Designing an antibody Fv against Elongin-B

The target is Elongin-B from Muroidea: LQASALSVYLMIRRHKTTIFVEAQESSTVLELKLMVEGLLQRPPEQQRLYKNDQLLEDGKTLGECGFTRHTALPHAPATVGLAFGKDAAFEALCIEP

The starting design, with heavy (HC) and light (LC) chains each numbered sequentially: VH: QVQLQESGPGLVKPSETLSLTCTVSGFSEEQYYDHWVRQAPGKGLEWLGVINPEEDTNYNTPFTSRLTISVDTSKNQFSLKLSSVTAADTAVYYCAREFSSYIAHWGQGTLVTVSS VL: EIVLTQSPDFQSVTPKEKVTITCRASQSVYKFLHWYQQKPDQSPKLLIKHANRLVSGIPSRFSGSGSGTDFTLTINSLEAEDAATYYCQQSRKNPFTFGQGTKLEIK

Here is the predicted structure of the unmutated complex.
Amino acid sequence: LQASALSVYLMIRRHKTTIFVEAQESSTVLELKLMVEGLLQRPPEQQRLYKNDQLLEDGKTLGECGFTRHTALPHAPATVGLAFGKDAAFEALCIEP
Amino acid sequence: QVQLQESGPGLVKPSETLSLTCTVSGFSEEQYYDHWVRQAPGKGLEWLGVINPEEDTNYNTPFTSRLTISVDTSKNQFSLKLSSVTAADTAVYYCAREFSSYIAHWGQGTLVTVSS
Amino acid sequence: EIVLTQSPDFQSVTPKEKVTITCRASQSVYKFLHWYQQKPDQSPKLLIKHANRLVSGIPSRFSGSGSGTDFTLTINSLEAEDAATYYCQQSRKNPFTFGQGTKLEIK
Repeated sequence: LQASALSVYLMIRRHKTTIFVEAQESSTVLELKLMVEGLLQRPPEQQRLYKNDQLLEDGKTLGECGFTRHTALPHAPATVGLAFGKDAAFEALCIEP
Repeated sequence: QVQLQESGPGLVKPSETLSLTCTVSGFSEEQYYDHWVRQAPGKGLEWLGVINPEEDTNYNTPFTSRLTISVDTSKNQFSLKLSSVTAADTAVYYCAREFSSYIAHWGQGTLVTVSS
Repeated sequence: EIVLTQSPDFQSVTPKEKVTITCRASQSVYKFLHWYQQKPDQSPKLLIKHANRLVSGIPSRFSGSGSGTDFTLTINSLEAEDAATYYCQQSRKNPFTFGQGTKLEIK
């Protein structure tokens, strides 16, 4: 399976932290959480990802969540919010400018 | 183009602290995760640790008691201090910048020799 | 920590032949496995990102495949300039780790 030039560019943001991501429209939300785990040491079950205020589901693709090659550009990446928690006790989403 | 350049003393005495600085230049308005990686002569690459501008750090396990990585965002610099060095710490030290979980940019490397 | 084991450690290869280097992870790294080339006295250079995505500017004779625990770097028609040491690296979990390296020489 060859991934074509359907790359999407994202900033995963929490508080003052930014993780830049190059992914594909066919990538899943779970795949983003796995990348976050590699950098921030929090497993996917302790993460919530958001587009604006909407919680994103692990099984959805980025394209299904509305991230496309036309809206998530290399020079203008789209923002994905990140919140951490444990046992469903999650912090509020907070992105500092 | 983003460029990374290591600087610091090339010779350090045993038991002292190895101290290096990486200066990042080029057009960059984004926050990044920056790494230190080393390579002993004739050996492979060894990951030391990572830092971001908010000073969140992660260190490779053997180094947690001796390694400090810090950042000075006003100078576009990040630094490495490795205390209590021995000859085993002789290596080429690379600073590096990550993008999307892979290391996209490497400094040219600087050799640090630990010798009396 | 996740151990990456490369095979072979060393290989002497005739130009224009196909070269295959493998990297086996001690636990799944999904697609978070990257390949670097390092020539003598130079910094490593990224070749393949996320298992199989060729980096812009890298010759198309290089390719990567695999996921999970078993990964392969392939050089389809070896050129003399490809003599170097090759490393895999995982970013699935801290500490990030590298394979021990595979040195390629030209016969």

All structures and outcomes here come from computational prediction, and none has been confirmed by experiment.

1. With the starting design as the reference, changing HC Phe99 to Tyr and LC Lys93 to Ile greatly reduces predicted binding. HC Phe99 originally rests against target Phe20 and Glu22, while LC Lys93 only grazes target Glu37 and Gly38. The new design has no reliable modelled placement, so the added hydroxyl cannot be judged apart from the lost charge.

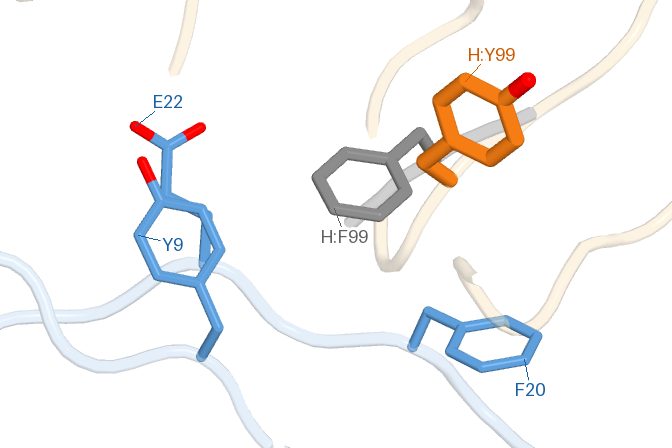
HC Phe99 to Tyr is overlaid on the reference pose near target Tyr9, Phe20 and Glu22, with the old side chain gray, the new one orange and the target blue. Here and below, any dashes link polar atoms that lie close in one sampled model; some don't hold up in repeat predictions, and the text doesn't count them.

2. Changing HC Ser100 to Thr and LC Phe32 to Tyr is predicted to be very damaging. HC Ser100 hydrogen-bonds to the target backbone at Phe20 and Glu22, and LC Phe32 covers target Leu34 and Met35. No dependable complex emerges. A branched residue may crowd the strand, or a hydroxyl may suit the hydrophobic helix face poorly.

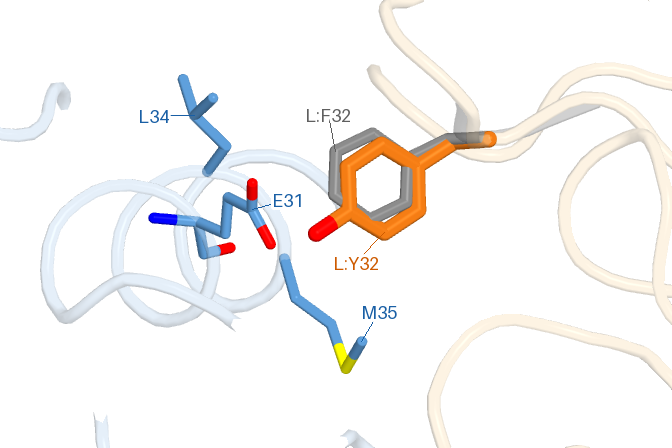
LC Phe32 to Tyr is overlaid on the reference pose beside target Glu31, Leu34 and Met35.

3. With LC Ser91 to Leu and LC Arg92 to Gly, the design is expected to be a much weaker binder. Glycine cannot keep arginine's salt bridge to target Glu37, and leucine adds bulk where serine just reaches target Gly38. Either could explain why the model finds no convincing fit.

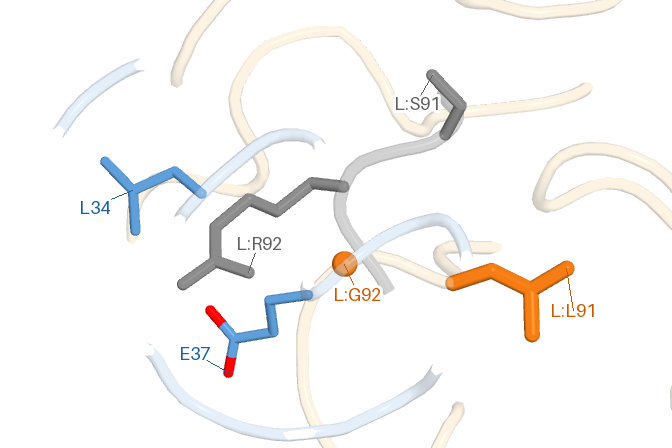
LC Ser91 to Leu and LC Arg92 to Gly are shown with target Leu34 and Glu37.

4. HC Tyr32 to Thr and HC Tyr102 to Phe make the design far less likely to bind, by the model. The first removes a ring lying against target Phe20, and the second removes the hydroxyl available to bond with target Glu22. The resulting placement is uncertain, and either loss may matter.

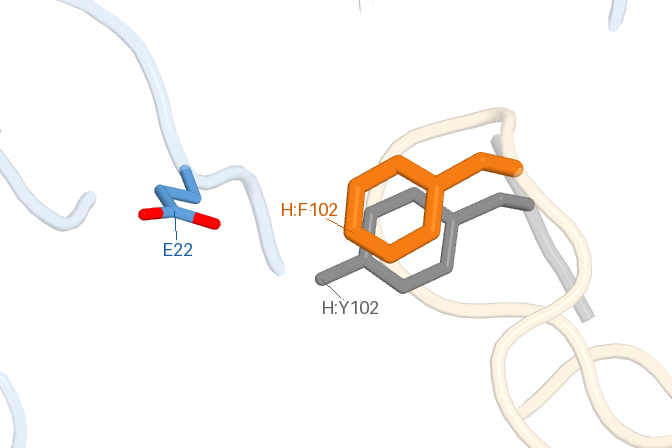
HC Tyr102 to Phe is shown with target Glu22.

5. Predicted binding falls sharply with HC Gln31 to Leu and HC Glu98 to Asp. In the reference, HC Gln31 skims target Lys16, Thr18 and Phe20, while HC Glu98 leans on target Leu39. Aspartate keeps the charge with less reach, but without a trustworthy new complex the cause stays unclear.

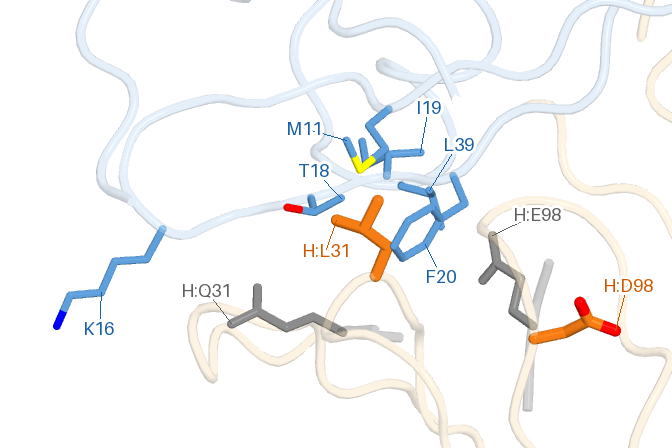
HC Gln31 to Leu and HC Glu98 to Asp are overlaid on the reference pose near target Lys16, Thr18, Phe20 and Leu39.

6. Changing LC Arg53 to Leu and LC Arg92 to Asn is predicted to be severely damaging. LC Arg53 pairs with target Glu22 and hydrogen-bonds to target Ser7, and LC Arg92 pairs with target Glu37. Removing both positive charges plausibly spoils the match to these acidic sites, though the new contacts cannot be read reliably.

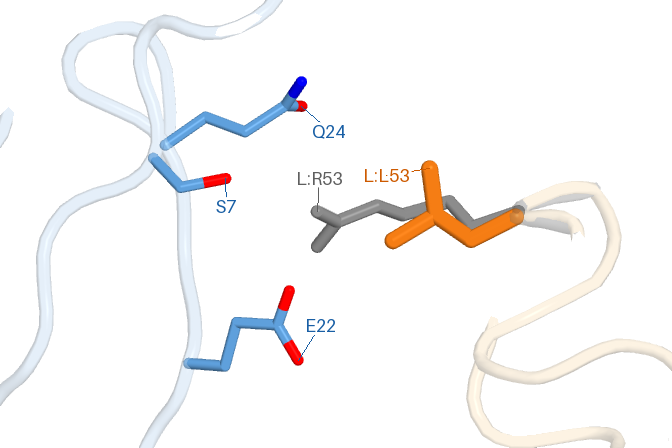
LC Arg53 to Leu is overlaid on the reference pose beside target Ser7, Glu22 and Gln24.

7. HC Tyr32 to Phe with LC Lys49 to Asp greatly reduces predicted binding. Phenylalanine retains the ring that meets target Phe20, but aspartate puts a negative charge where the framework lysine forms a salt bridge with target Glu22. Repulsion is a reasonable suspect, although there is no credible new pose and neither change is isolated.

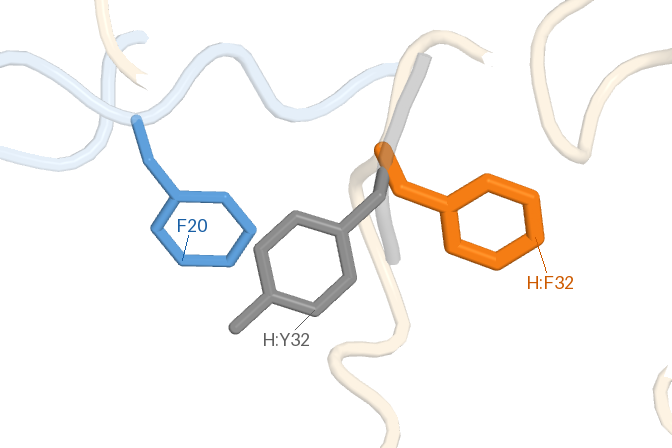
HC Tyr32 to Phe is overlaid on the reference pose next to target Phe20.

8. LC Lys49 to Arg, alone, is expected to give a far weaker binder. The charge facing target Glu22 is preserved, yet the model no longer settles on a complex. This suggests that the site needs lysine's size or bonding geometry as well as its charge.

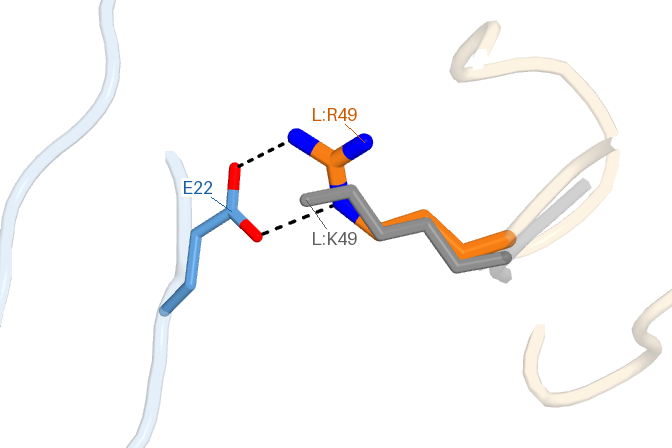
LC Lys49 to Arg is shown with target Glu22.

9. With HC Glu98 to Ile and LC Lys31 to Asn, predicted binding is improved, and this design becomes the reference. Contact with target Leu39 loosens, the salt bridge to target Glu31 disappears, and some packing on target Lys16, Phe20 and Glu22 is lost. In return, HC Glu54 hydrogen-bonds to target Thr17 and LC Arg92 meets target Leu34. These contacts do not clearly explain the gain, though removing an acid beside a leucine may help.

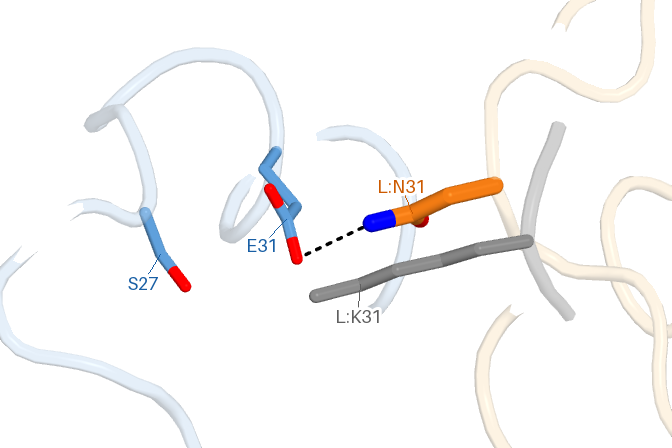
LC Lys31 to Asn is shown with target Ser27 and Glu31.

10. HC Asn52 to Phe and HC Glu54 to Leu leave predicted binding about unchanged, so the reference stays. The new ring settles against target Leu39 and Leu40, while HC Leu54 gives up the hydrogen bond to target Thr17. Elsewhere, bonds form to target Phe20 and Gln41, and HC Ser101 loses its packing on target Met35. Gains and losses appear to cancel.

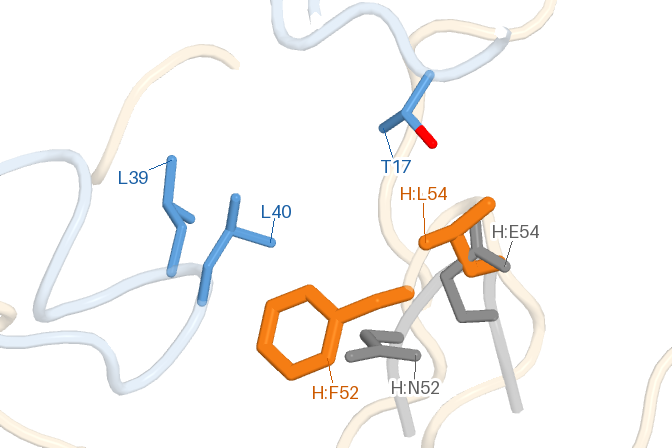
HC Asn52 to Phe and HC Glu54 to Leu are shown with target Thr17, Leu39 and Leu40.

11. Changing HC Glu30 to Phe is predicted to be tolerated, with no clear benefit, and is not kept. The ring maintains contact with target Phe20 and also reaches target Met11. Extra hydrophobic contact does not automatically improve a prediction.

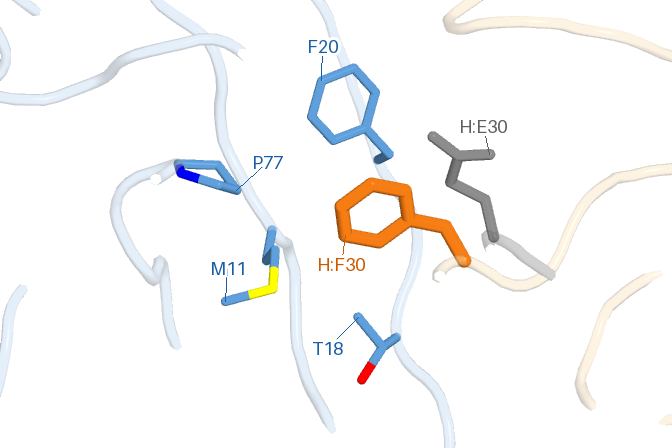
HC Glu30 to Phe is shown with target Met11, Thr18, Phe20 and Pro77.

12. The design with LC Tyr30 to Leu and LC Arg53 to Leu is less likely to bind, by the model. LC Leu30 still touches target Leu34, but LC Leu53 only brushes target Gln24, against which the reference's arginine now rests. The smaller side chains may cover the surface less well.

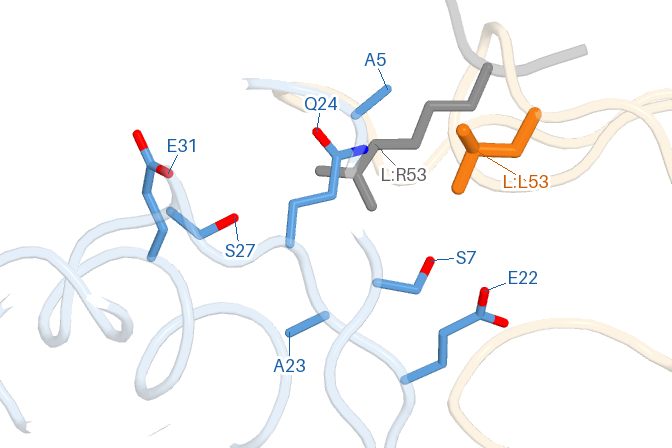
LC Arg53 to Leu is shown with target residues including Ser7, Glu22 and Gln24.

13. HC Asn52 to Phe with LC Arg92 to Tyr reduces predicted binding. HC Phe52 again meets target Leu39 and Leu40, but HC Tyr33 loses its hold on both. LC Tyr92 stays against target Leu34 without the salt bridge to target Glu37. Since HC Phe52 is tolerated in design 10, the lost bridge is the likelier cause, although that comparison involves another partner change.

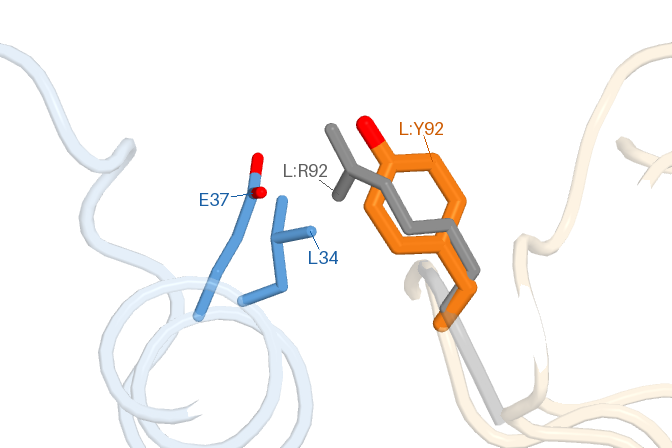
LC Arg92 to Tyr is shown with target Leu34 and Glu37.

14. Changing HC Ser100 to Arg and LC Phe96 to Pro is predicted to be highly damaging. The serine sits against target Val21 and bonds to the backbone of target Glu22, where arginine may not fit. Proline could also distort the LC loop near target Gly38. The modelled complex is too uncertain to check either idea.

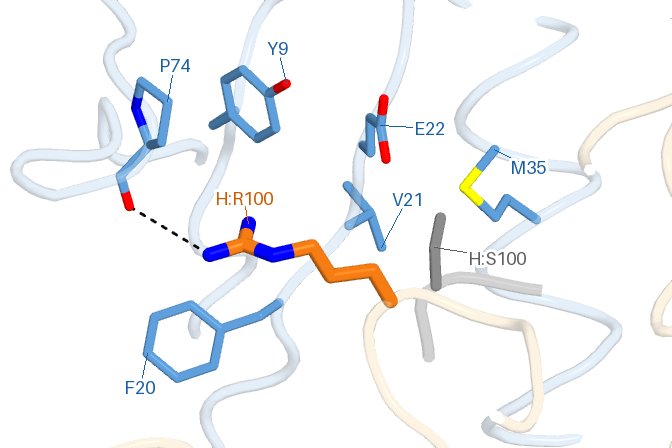
HC Ser100 to Arg is shown with target residues including Phe20, Val21, Glu22 and Met35.

15. HC Phe99 to Met is expected to make a weaker binder. Methionine still contacts target Phe20, but packing is lost between HC Ser101 and target Met35, and between LC Arg92 and target Leu34. A rigid ring may support the surrounding interface better than a flexible chain.

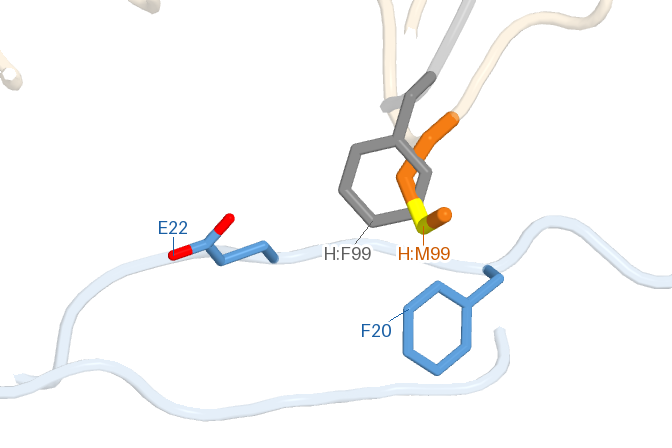
HC Phe99 to Met is shown with target Phe20 and Glu22.

16. HC Tyr33 to Phe is predicted to be advantageous and joins the reference. The ring keeps target Leu39 and Leu40 and adds target Ile19, suggesting that this hydrophobic patch prefers it without the hydroxyl. Nearby, HC Gln31 gains contact with target Thr18, while HC Glu30 eases off target Phe20.

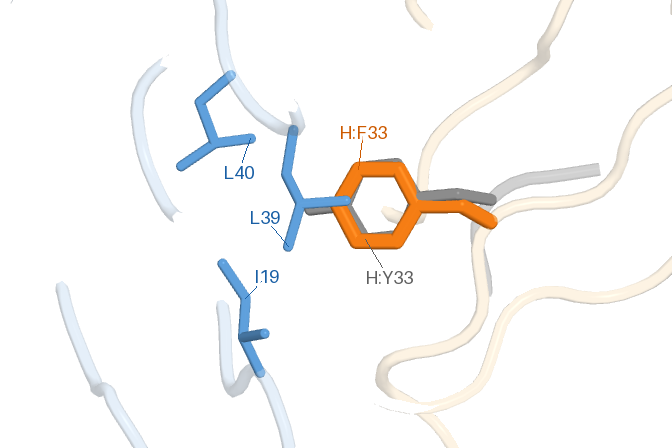
HC Tyr33 to Phe is shown with target Ile19, Leu39 and Leu40.

17. HC Asn52 to Gln and HC Phe99 to Tyr improve predicted binding, and both are kept. Where asparagine only grazes target Leu40, the longer glutamine hydrogen-bonds to target Gln41. The tyrosine lies against target Glu22 as well as Phe20. Neighbors gain packing on target Lys16, Thr17 and Phe20, while other hydrogen bonds to target Thr17 and Gln41 are lost. Neither change earns sole credit. HC Tyr99 also appears in design 1, so that outcome probably reflects its partner change or the earlier background.

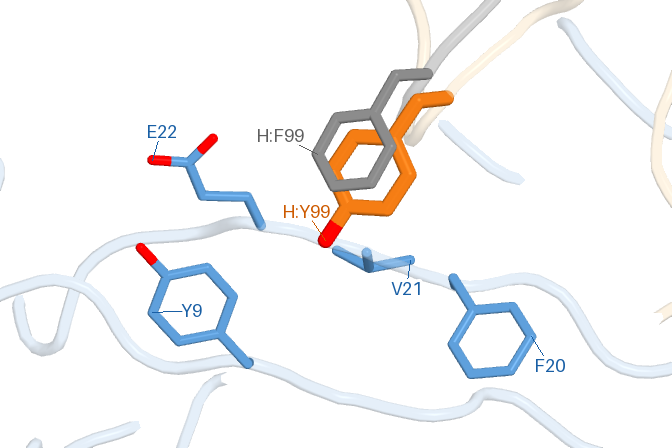
HC Phe99 to Tyr is shown with target Tyr9, Phe20, Val21 and Glu22.

Design 17 is the best overall, with predicted binding greatly improved over the start and a confidently modelled interface. It carries HC Tyr33 to Phe, HC Asn52 to Gln, HC Glu98 to Ile, HC Phe99 to Tyr and LC Lys31 to Asn.

Its sequence is: VH: QVQLQESGPGLVKPSETLSLTCTVSGFSEEQYFDHWVRQAPGKGLEWLGVIQPEEDTNYNTPFTSRLTISVDTSKNQFSLKLSSVTAADTAVYYCARIYSSYIAHWGQGTLVTVSS VL: EIVLTQSPDFQSVTPKEKVTITCRASQSVYNFLHWYQQKPDQSPKLLIKHANRLVSGIPSRFSGSGSGTDFTLTINSLEAEDAATYYCQQSRKNPFTFGQGTKLEIK

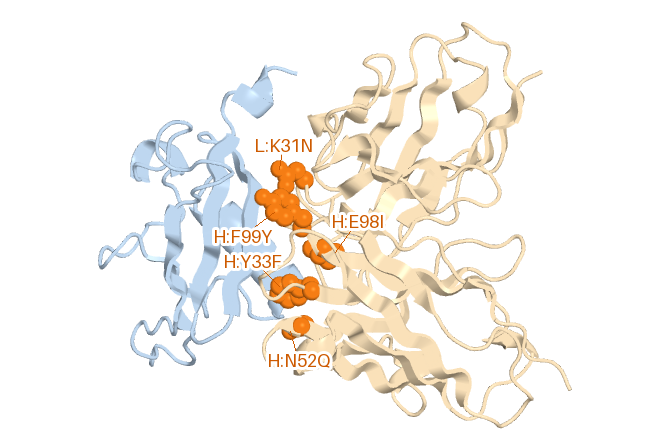
The final complex is shown with the target pale blue, the binder pale orange and the side chains that differ from the start as orange spheres.

Against Elongin-B, the predictions favor aromatic rings on the hydrophobic patches: HC Phe33 on target Ile19, Leu39 and Leu40, a ring at HC position 99 on target Phe20, and LC Tyr30 and LC Phe32 on the helix bearing target Leu34 and Met35. They also favor well-fitted polar partners: small HC Ser100 along the target strand, LC Lys49 and HC Tyr102 at target Glu22, LC Arg92 at target Glu37, and HC Gln52 at target Gln41. Neutral side chains at HC position 98 and LC position 31 are favored as a pair.

Single changes argue against arginine at LC position 49 and methionine at HC position 99. With less certainty, because the evidence comes from paired changes, the predictions also discourage enlarging HC Ser100, removing the charge of LC Arg92, or placing an acid opposite target Glu22.